A tryptophan on a short helix sits beside a patch of leucines and isoleucines, edged by charged side chains, on our target: a DUF6922 domain-containing protein from the Parcubacteria group.

Target sequence: MKQTREGASKKQLPEMFRPFLWWAKWEDIDIKEDKEDIIVSAINEGTLDHWRWLINTYGKETIRKVLEKRLATEFHPESRSLAKLIFSISNFQHARKGVH

Starting minibinder, 89 residues: NLSDDFLDLLSDKKSLLKFFDELYNEAAKNGGGEEDLRRLFRRFVRMMVQRSGASDEKEKEILEEFDEEMKEDVDKDKVRDFIMKALNQ

A model of the two together, with the target as the first chain:
Amino acid sequence: MKQTREGASKKQLPEMFRPFLWWAKWEDIDIKEDKEDIIVSAINEGTLDHWRWLINTYGKETIRKVLEKRLATEFHPESRSLAKLIFSISNFQHARKGVH
Amino acid sequence: NLSDDFLDLLSDKKSLLKFFDELYNEAAKNGGGEEDLRRLFRRFVRMMVQRSGASDEKEKEILEEFDEEMKEDVDKDKVRDFIMKALNQ
């Protein structure tokens, strides 16, 4: 009945993330594989401590790149306002202008 | 850089008020309605209260007070005054 193998388990996500990561089974969340979903969720729902953890773990540039490639509609309007100032986001991805 | 000031949220009230002013202007520039501003600053207050080490019970009390004070309208001076009051608790 033992499901956990003695593998090289990466760092576990701090328990403070658990309240807003209901989209996956907590024990299965992988900091590397689920990076973008963790970032989006924490930007939308997290506290300063969540944002600090993201920066320490992924780095500000990685976070900025994730945020800049994601569509603006994935973020609450208030989350976009905060993230724009904190991560120096020039523009969130919106619908294209429709021209080439 | 505003990101360092925000993440540090120390007892430097001037840096906090500068960040608040810029956040308000950014949100208002996007044509946000009162509900969007209420949600933004409720979240901002929550982040600050949690950063200050307040208990879950204290956080809940502060947020309920925010909701009551902002239920009719949201304006910059009301929010600013609320933030300063919450930090002194």

Every structure here is predicted, and every verdict on binding is computed from those structures rather than measured.

At the start, binder helix 1 lies against target Leu48, Arg52 and Ile55, helix 2 covers target Leu82, Leu85 and Ile86, and helix 3 runs from target Glu78 to Trp51. Each trial alters the incumbent, meaning the best design so far.

## Trial 1: L40R, R46Y

Introduced into this binder, L40R and R46Y are a major setback for predicted binding. Binder Leu40 normally rests against target Glu78 and Ser81, while binder Arg46 only grazes target Glu45. The variant cannot be placed reliably, so there are no new contacts to read. Position 40 is the likelier culprit, given its closer involvement. The starting design stays.

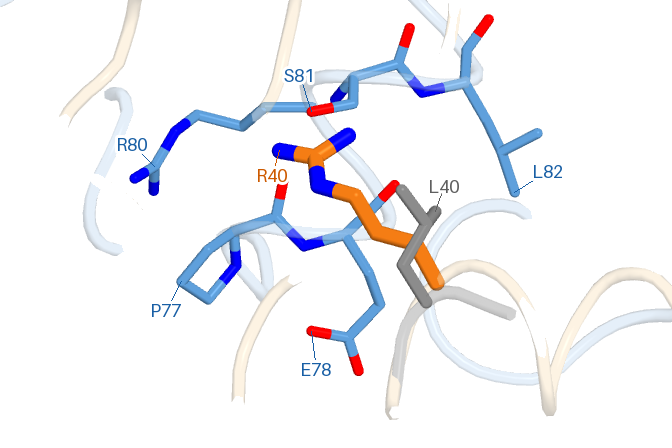
L40R laid onto the earlier pose near target Glu78, Ser81 and Leu82, with the old side chain gray, the new one orange and target residues blue. Throughout, dashed lines are the polar contacts of just the one model drawn; a bond that most other predictions lack is treated as absent in the text.

## Trial 2: L23R, L40I, R43Q

The L23R, L40I and R43Q variant is predicted to bind far more weakly than the incumbent, with no dependable docking arrangement. Binder Leu23 lies against target Ser81, Leu82 and Leu85, a mostly greasy spot for a charge. Binder Arg43 hydrogen-bonds to target Ser79 and the backbone of Ile43 and Gly46, a network the shorter glutamine probably cannot reproduce. Either could explain the loss, and L40I may contribute.

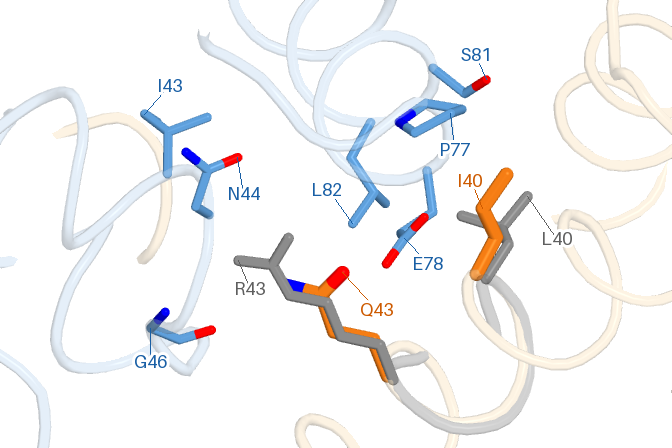
R43Q and L40I laid onto the earlier pose, near target Ile43, Gly46, Glu78 and Ser81.

## Trial 3: L2Y, M47F

Following L2Y and M47F, the modelled complex shows improved binding. On helix 3, binder Phe47 meets the same target residues as the methionine: Thr47, Leu48, Trp51 and Leu82. A rigid ring plausibly fills that hydrophobic site better. Binder Tyr2 gives up the leucine's contact with target Leu85, while binder Leu7 picks up target Leu48. The changes are not tested separately, and both carry forward.

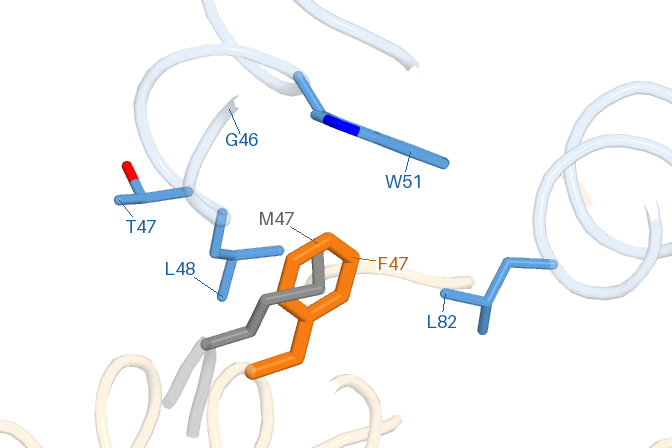
M47F among target Thr47, Leu48, Trp51 and Leu82.

## Trial 4: S3A, D36E, R51A

The computed outcome of S3A, D36E and R51A is a more stable complex. Binder Arg51 lies on target Leu48 but also near the positive target Arg52, so alanine may relieve repulsion at the price of some packing. Binder Ala3 loses the serine's hydrogen bond to target Lys60, and binder Glu36 touches target Pro77 as the aspartate does. Charge relief is a reasonable guess, though unproven. All three changes join the incumbent.

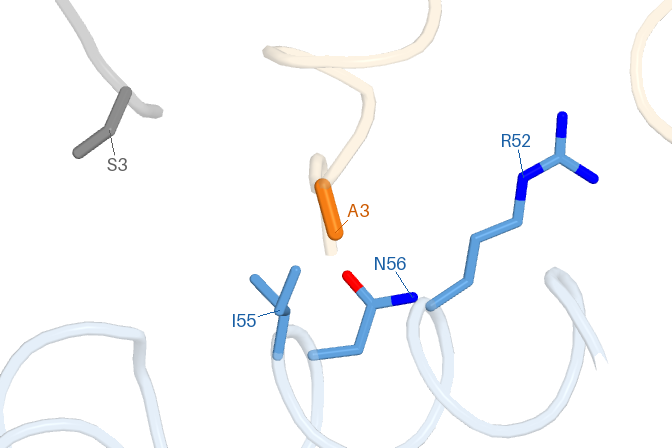
S3A near target Arg52, Ile55 and Asn56, with the old binder laid onto the new pose.

## Trial 5: N1A, R39E, Q50R

With the incumbent as baseline, N1A, R39E and Q50R sharply lower predicted affinity, leaving no trustworthy pose. Binder Arg39 forms a salt bridge with target Glu78, so reversing its charge probably turns attraction into repulsion. Binder Gln50 rests on target Thr47 and hydrogen-bonds to the Leu48 backbone, a fit that arginine may disturb. Binder Asn1 has no lasting contact to lose.

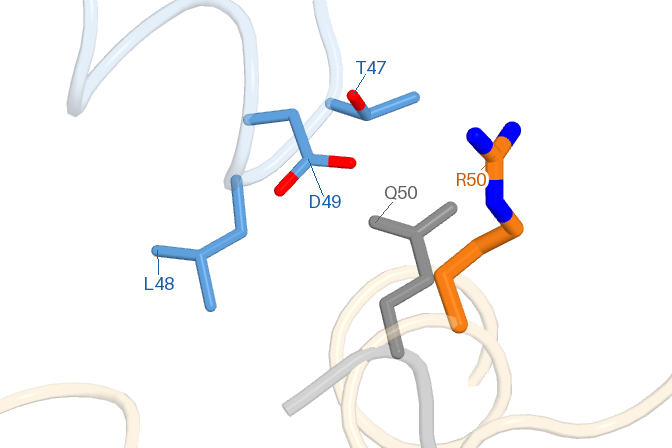
Q50R beside target Thr47, Leu48 and Asp49.

## Trial 6: L7F, E26Q, E36S

Under L7F, E26Q and E36S, predicted binding is essentially unaffected. Binder Phe7 keeps target Leu48 and Arg52 and adds Ile55. Binder Gln26 trades the salt bridge with target Lys84 for a hydrogen bond to the Ser81 backbone, and the short binder Ser36 hardly reaches target Pro77. Gains and losses may cancel. The incumbent stands.

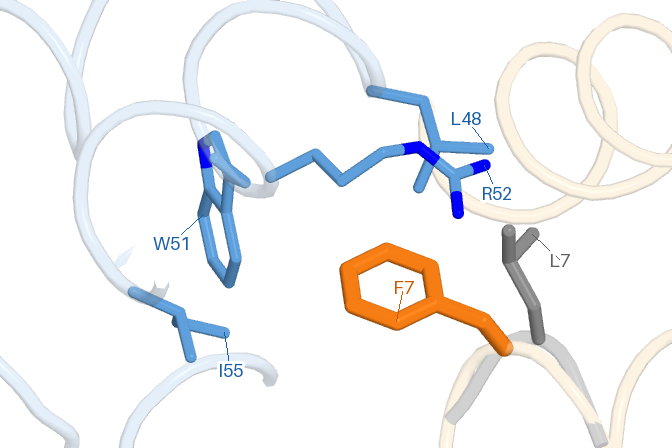
L7F beside target Leu48, Trp51, Arg52 and Ile55.

## Trial 7: A3P, D5S, F19M

Introduced together, A3P, D5S and F19M are neutral for predicted binding. Binder Phe19 spans target Leu82, Leu85 and Ile86, whereas methionine keeps only Leu85. Binder Pro3 gains a backbone hydrogen bond to target Lys60, which might compensate, and D5S removes only a glancing contact with that lysine. None is kept.

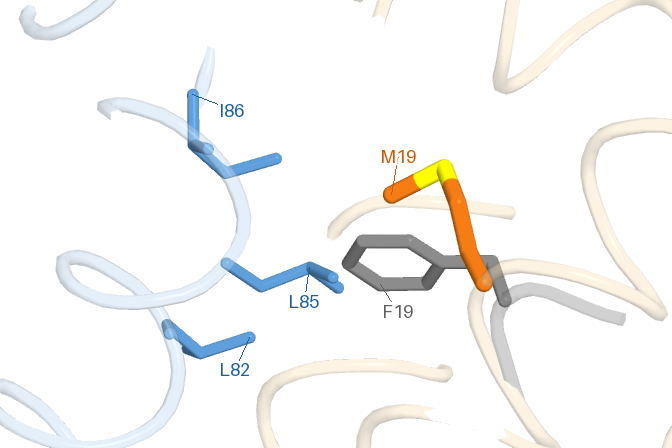
F19M facing target Leu82, Leu85 and Ile86.

## Trial 8: D5L, L40F

The D5L and L40F variant is expected to bind much more weakly than the incumbent. Binder position 40 moves from target Glu78 and Ser81 to Ser81 and Leu82, and the unchanged binder Phe19 comes away from target Leu82, Leu85 and Ile86. The bulkier ring seems to disrupt neighbouring packing. Binder Leu5 makes no stable contact, though its part cannot be excluded.

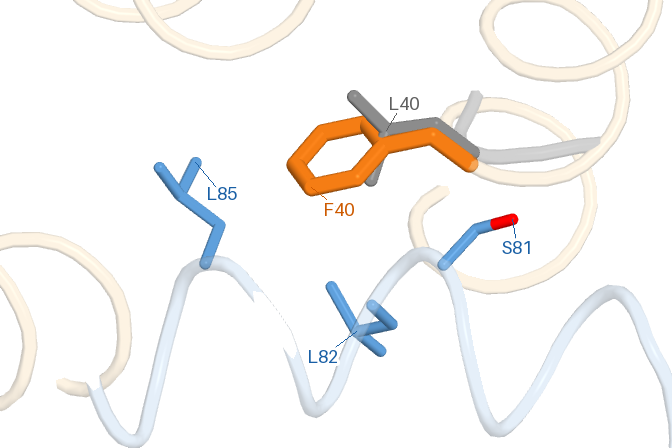
L40F near target Ser81, Leu82 and Leu85, with the old binder laid onto the new pose.

## Trial 9: L23I, L40H, F47I

Following L23I, L40H and F47I, the complex shows severely impaired predicted binding, and the binder's placement becomes uncertain. All three original side chains pack against the target. Isoleucine branches close to the backbone, so it may fit poorly at binder position 23 and underfill the space Phe47 occupies beside target Trp51. Histidine adds polarity at binder position 40. The blame cannot be divided.

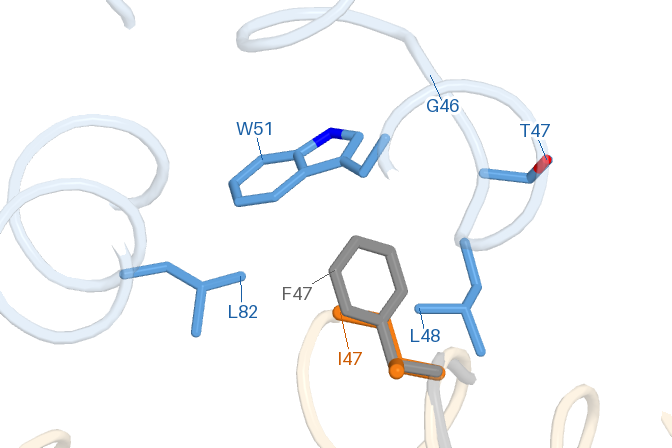
F47I laid onto the earlier pose, among target Thr47, Leu48, Trp51 and Leu82.

## Trial 10: F6Y, A27Q, L40R

The computed outcome of F6Y, A27Q and L40R is a less stable complex. Binder Tyr6 leaves target Leu48 and Trp51 and hydrogen-bonds to Lys60. Binder Gln27 bonds to target Ser81 and the backbone of Pro77 and Glu78, while binder Arg40 retains only Glu78. The pose shifts, taking binder Phe19 off target Ile86 and binder Leu23 off target Ser81 and Leu82. The new hydrogen bonds apparently do not repay the lost packing.

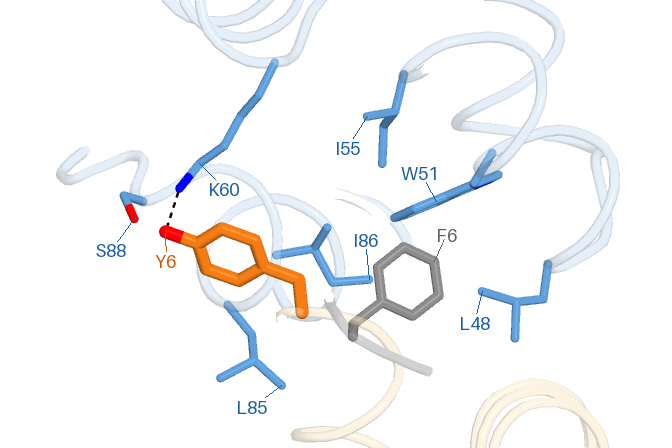
F6Y near target Leu48, Trp51, Lys60 and Ile86.

## Trial 11: F6Y, L23V, E26M

Relative to the incumbent, F6Y, L23V and E26M greatly lower predicted affinity, and no convincing complex emerges. Tyrosine brings a hydroxyl to where binder Phe6 meets target Leu48, Trp51 and Ile86. Valine may be too short to reach target Leu82 and Leu85. Methionine removes the salt bridge to target Lys84, but trial 6 tolerates that loss, making the other changes stronger suspects.

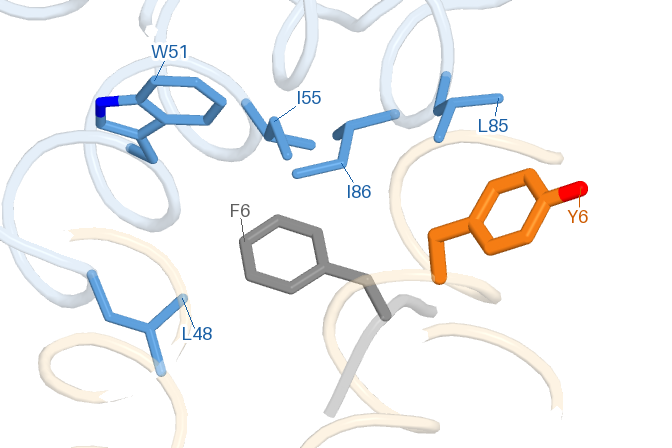
F6Y beside target Leu48, Trp51, Ile55 and Ile86.

## Trial 12: L7F, L63A, A86L

Under L7F, L63A and A86L, predicted binding is better. As in trial 6, the larger binder Phe7 extends from target Leu48 and Arg52 onto Ile55, but now binder Glu26 and Glu36 remain in place. Binder positions 63 and 86, on helices 4 and 5, make no persistent target contact before or after. The added packing is the visible explanation, although indirect effects on the fold are possible. All three carry forward.

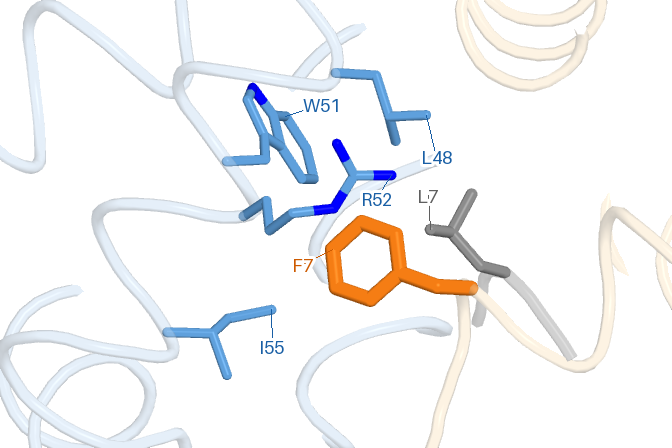
L7F against target Leu48, Trp51, Arg52 and Ile55.

## Trial 13: N30D, G32L

Introduced into the incumbent, N30D and G32L are an improvement for predicted binding. Binder Asn30 only brushes target Ser81, whereas aspartate hydrogen-bonds to it and forms a salt bridge with target Lys84. In the adjoining loop, binder Leu32 covers target Pro77 and Glu78, where glycine has nothing to offer. These gains seem to outweigh binder Leu23 and Leu40 leaving target Ser81, and binder Phe47 leaving target Leu82. Both changes are kept.

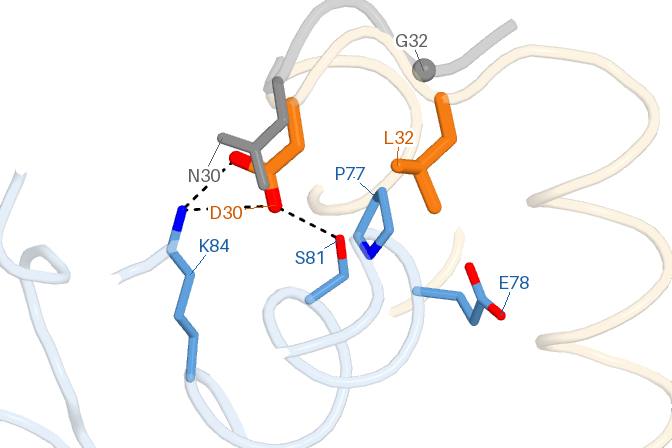
G32L and N30D beside target Pro77, Glu78, Ser81 and Lys84.

## Trial 14: F6H, L10H, E26R

The F6H, L10H and E26R variant has predicted binding on par with the incumbent's. The histidines give up the contacts of binder Phe6 with target Ile86 and binder Leu10 with target Leu48. Binder Arg26 lies against target Ser81 and Lys84, replacing a salt bridge with neighbouring positive charges. You would expect a penalty, and the contacts do not explain its absence. The incumbent stays.

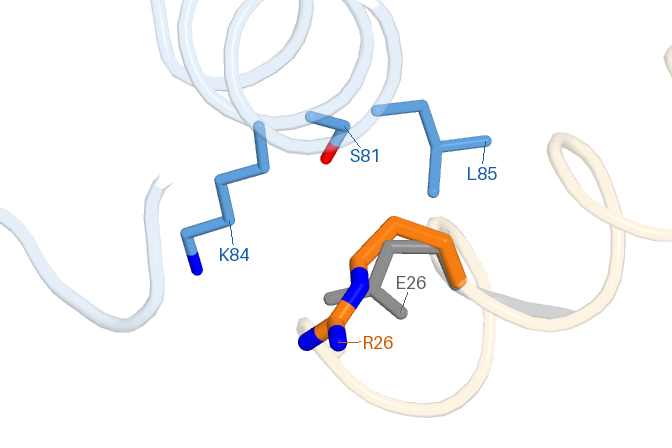
E26R near target Ser81, Lys84 and Leu85.

## Trial 15: L32Y, E36I, F47Y

Following L32Y, E36I and F47Y, the modelled complex shows impaired binding. Binder Tyr47 hydrogen-bonds to target Trp51 and the Gly46 backbone, while binder Arg43 loses its bonds to target Ala42 and Gly46. Similarly, binder Tyr32 bonds to target Ser81 and the Pro77 backbone as binder Asp30 loses its Ser81 bond. Binder Ile36 still touches Pro77. The new hydroxyls may be competing for partners that are already satisfied.

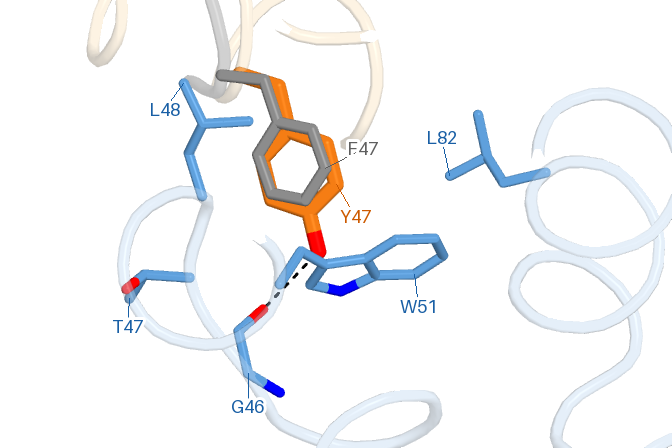
F47Y among target Gly46, Leu48, Trp51 and Leu82.

## Trial 16: R39G, L40Q

The computed outcome of R39G and L40Q is a strongly destabilized complex. Glycine removes the salt bridge to target Glu78 and may loosen binder helix 3. Binder Gln40 stays on Glu78 and gains a hydrogen bond to target Ser81, but binder Leu32 lifts off target Pro77 and Glu78. A new salt bridge from binder Asp4 to target Lys60 evidently falls short of compensating.

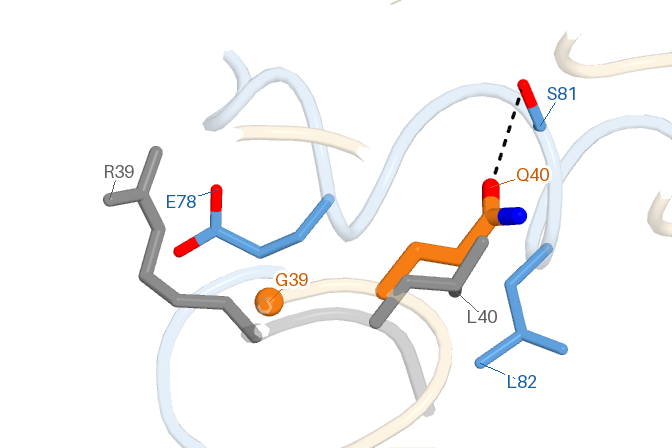
L40Q and R39G near target Glu78, Ser81 and Leu82.

## Trial 17: N1S, D8E

Compared with the incumbent, N1S and D8E keep predicted affinity at about baseline. Binder Ser1 just skims target Lys60, and binder position 8 stays out of the interface. Binder Ala3 swaps its backbone hydrogen bond to Lys60 for packing against target Ile55 and Lys60, apparently an even trade. Neither change is kept.

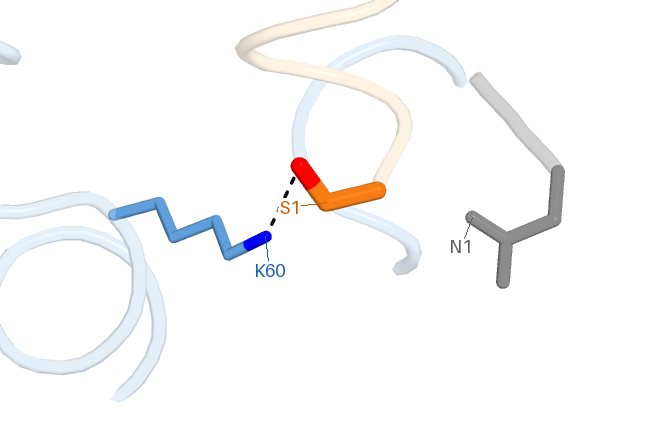
N1S near target Lys60, with the old binder laid onto the new pose.

## The resulting design

The trial 13 design is the overall best, with far better predicted binding than the start and a confidently modelled interface. It carries L2Y, S3A, L7F, N30D, G32L, D36E, M47F, R51A, L63A and A86L.

Final sequence: NYADDFFDLLSDKKSLLKFFDELYNEAAKDGLGEEELRRLFRRFVRFMVQASGASDEKEKEIAEEFDEEMKEDVDKDKVRDFIMKLLNQ

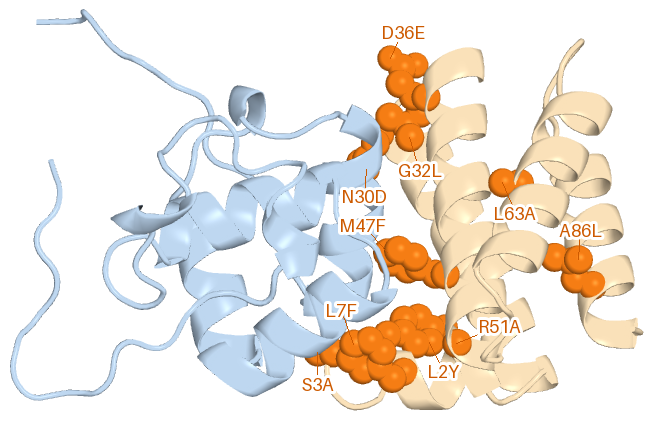
The final complex, with the target pale blue, the binder pale orange and side chains that differ from the start as orange spheres.

## What this target wants

Because the changes come in groups, preferences at single positions are inferences. The predictions favor a hydrophobic centre: binder Phe47 against target Leu48 and Trp51, binder Phe7 reaching target Ile55, and binder Phe19 and Leu23 over target Leu82 and Leu85, with methionine tolerated at 19. Binder Leu32 and Leu40 extend the packing toward target Pro77 and Glu78.

Around that centre, they favor matched polar groups: binder Arg43 bonding to the target backbone, binder Arg39 pairing with target Glu78, and binder Asp30 meeting target Ser81 and Lys84. A small, uncharged residue suits binder position 51, near target Arg52, while binder position 26 is more forgiving.

The predictions argue against replacing binder Leu23, Arg39 or Leu40, since every variant that does so fares worse. They also disfavor tyrosine at binder positions 6 and 47, and new hydrogen bonds that come at the cost of existing packing or polar partners.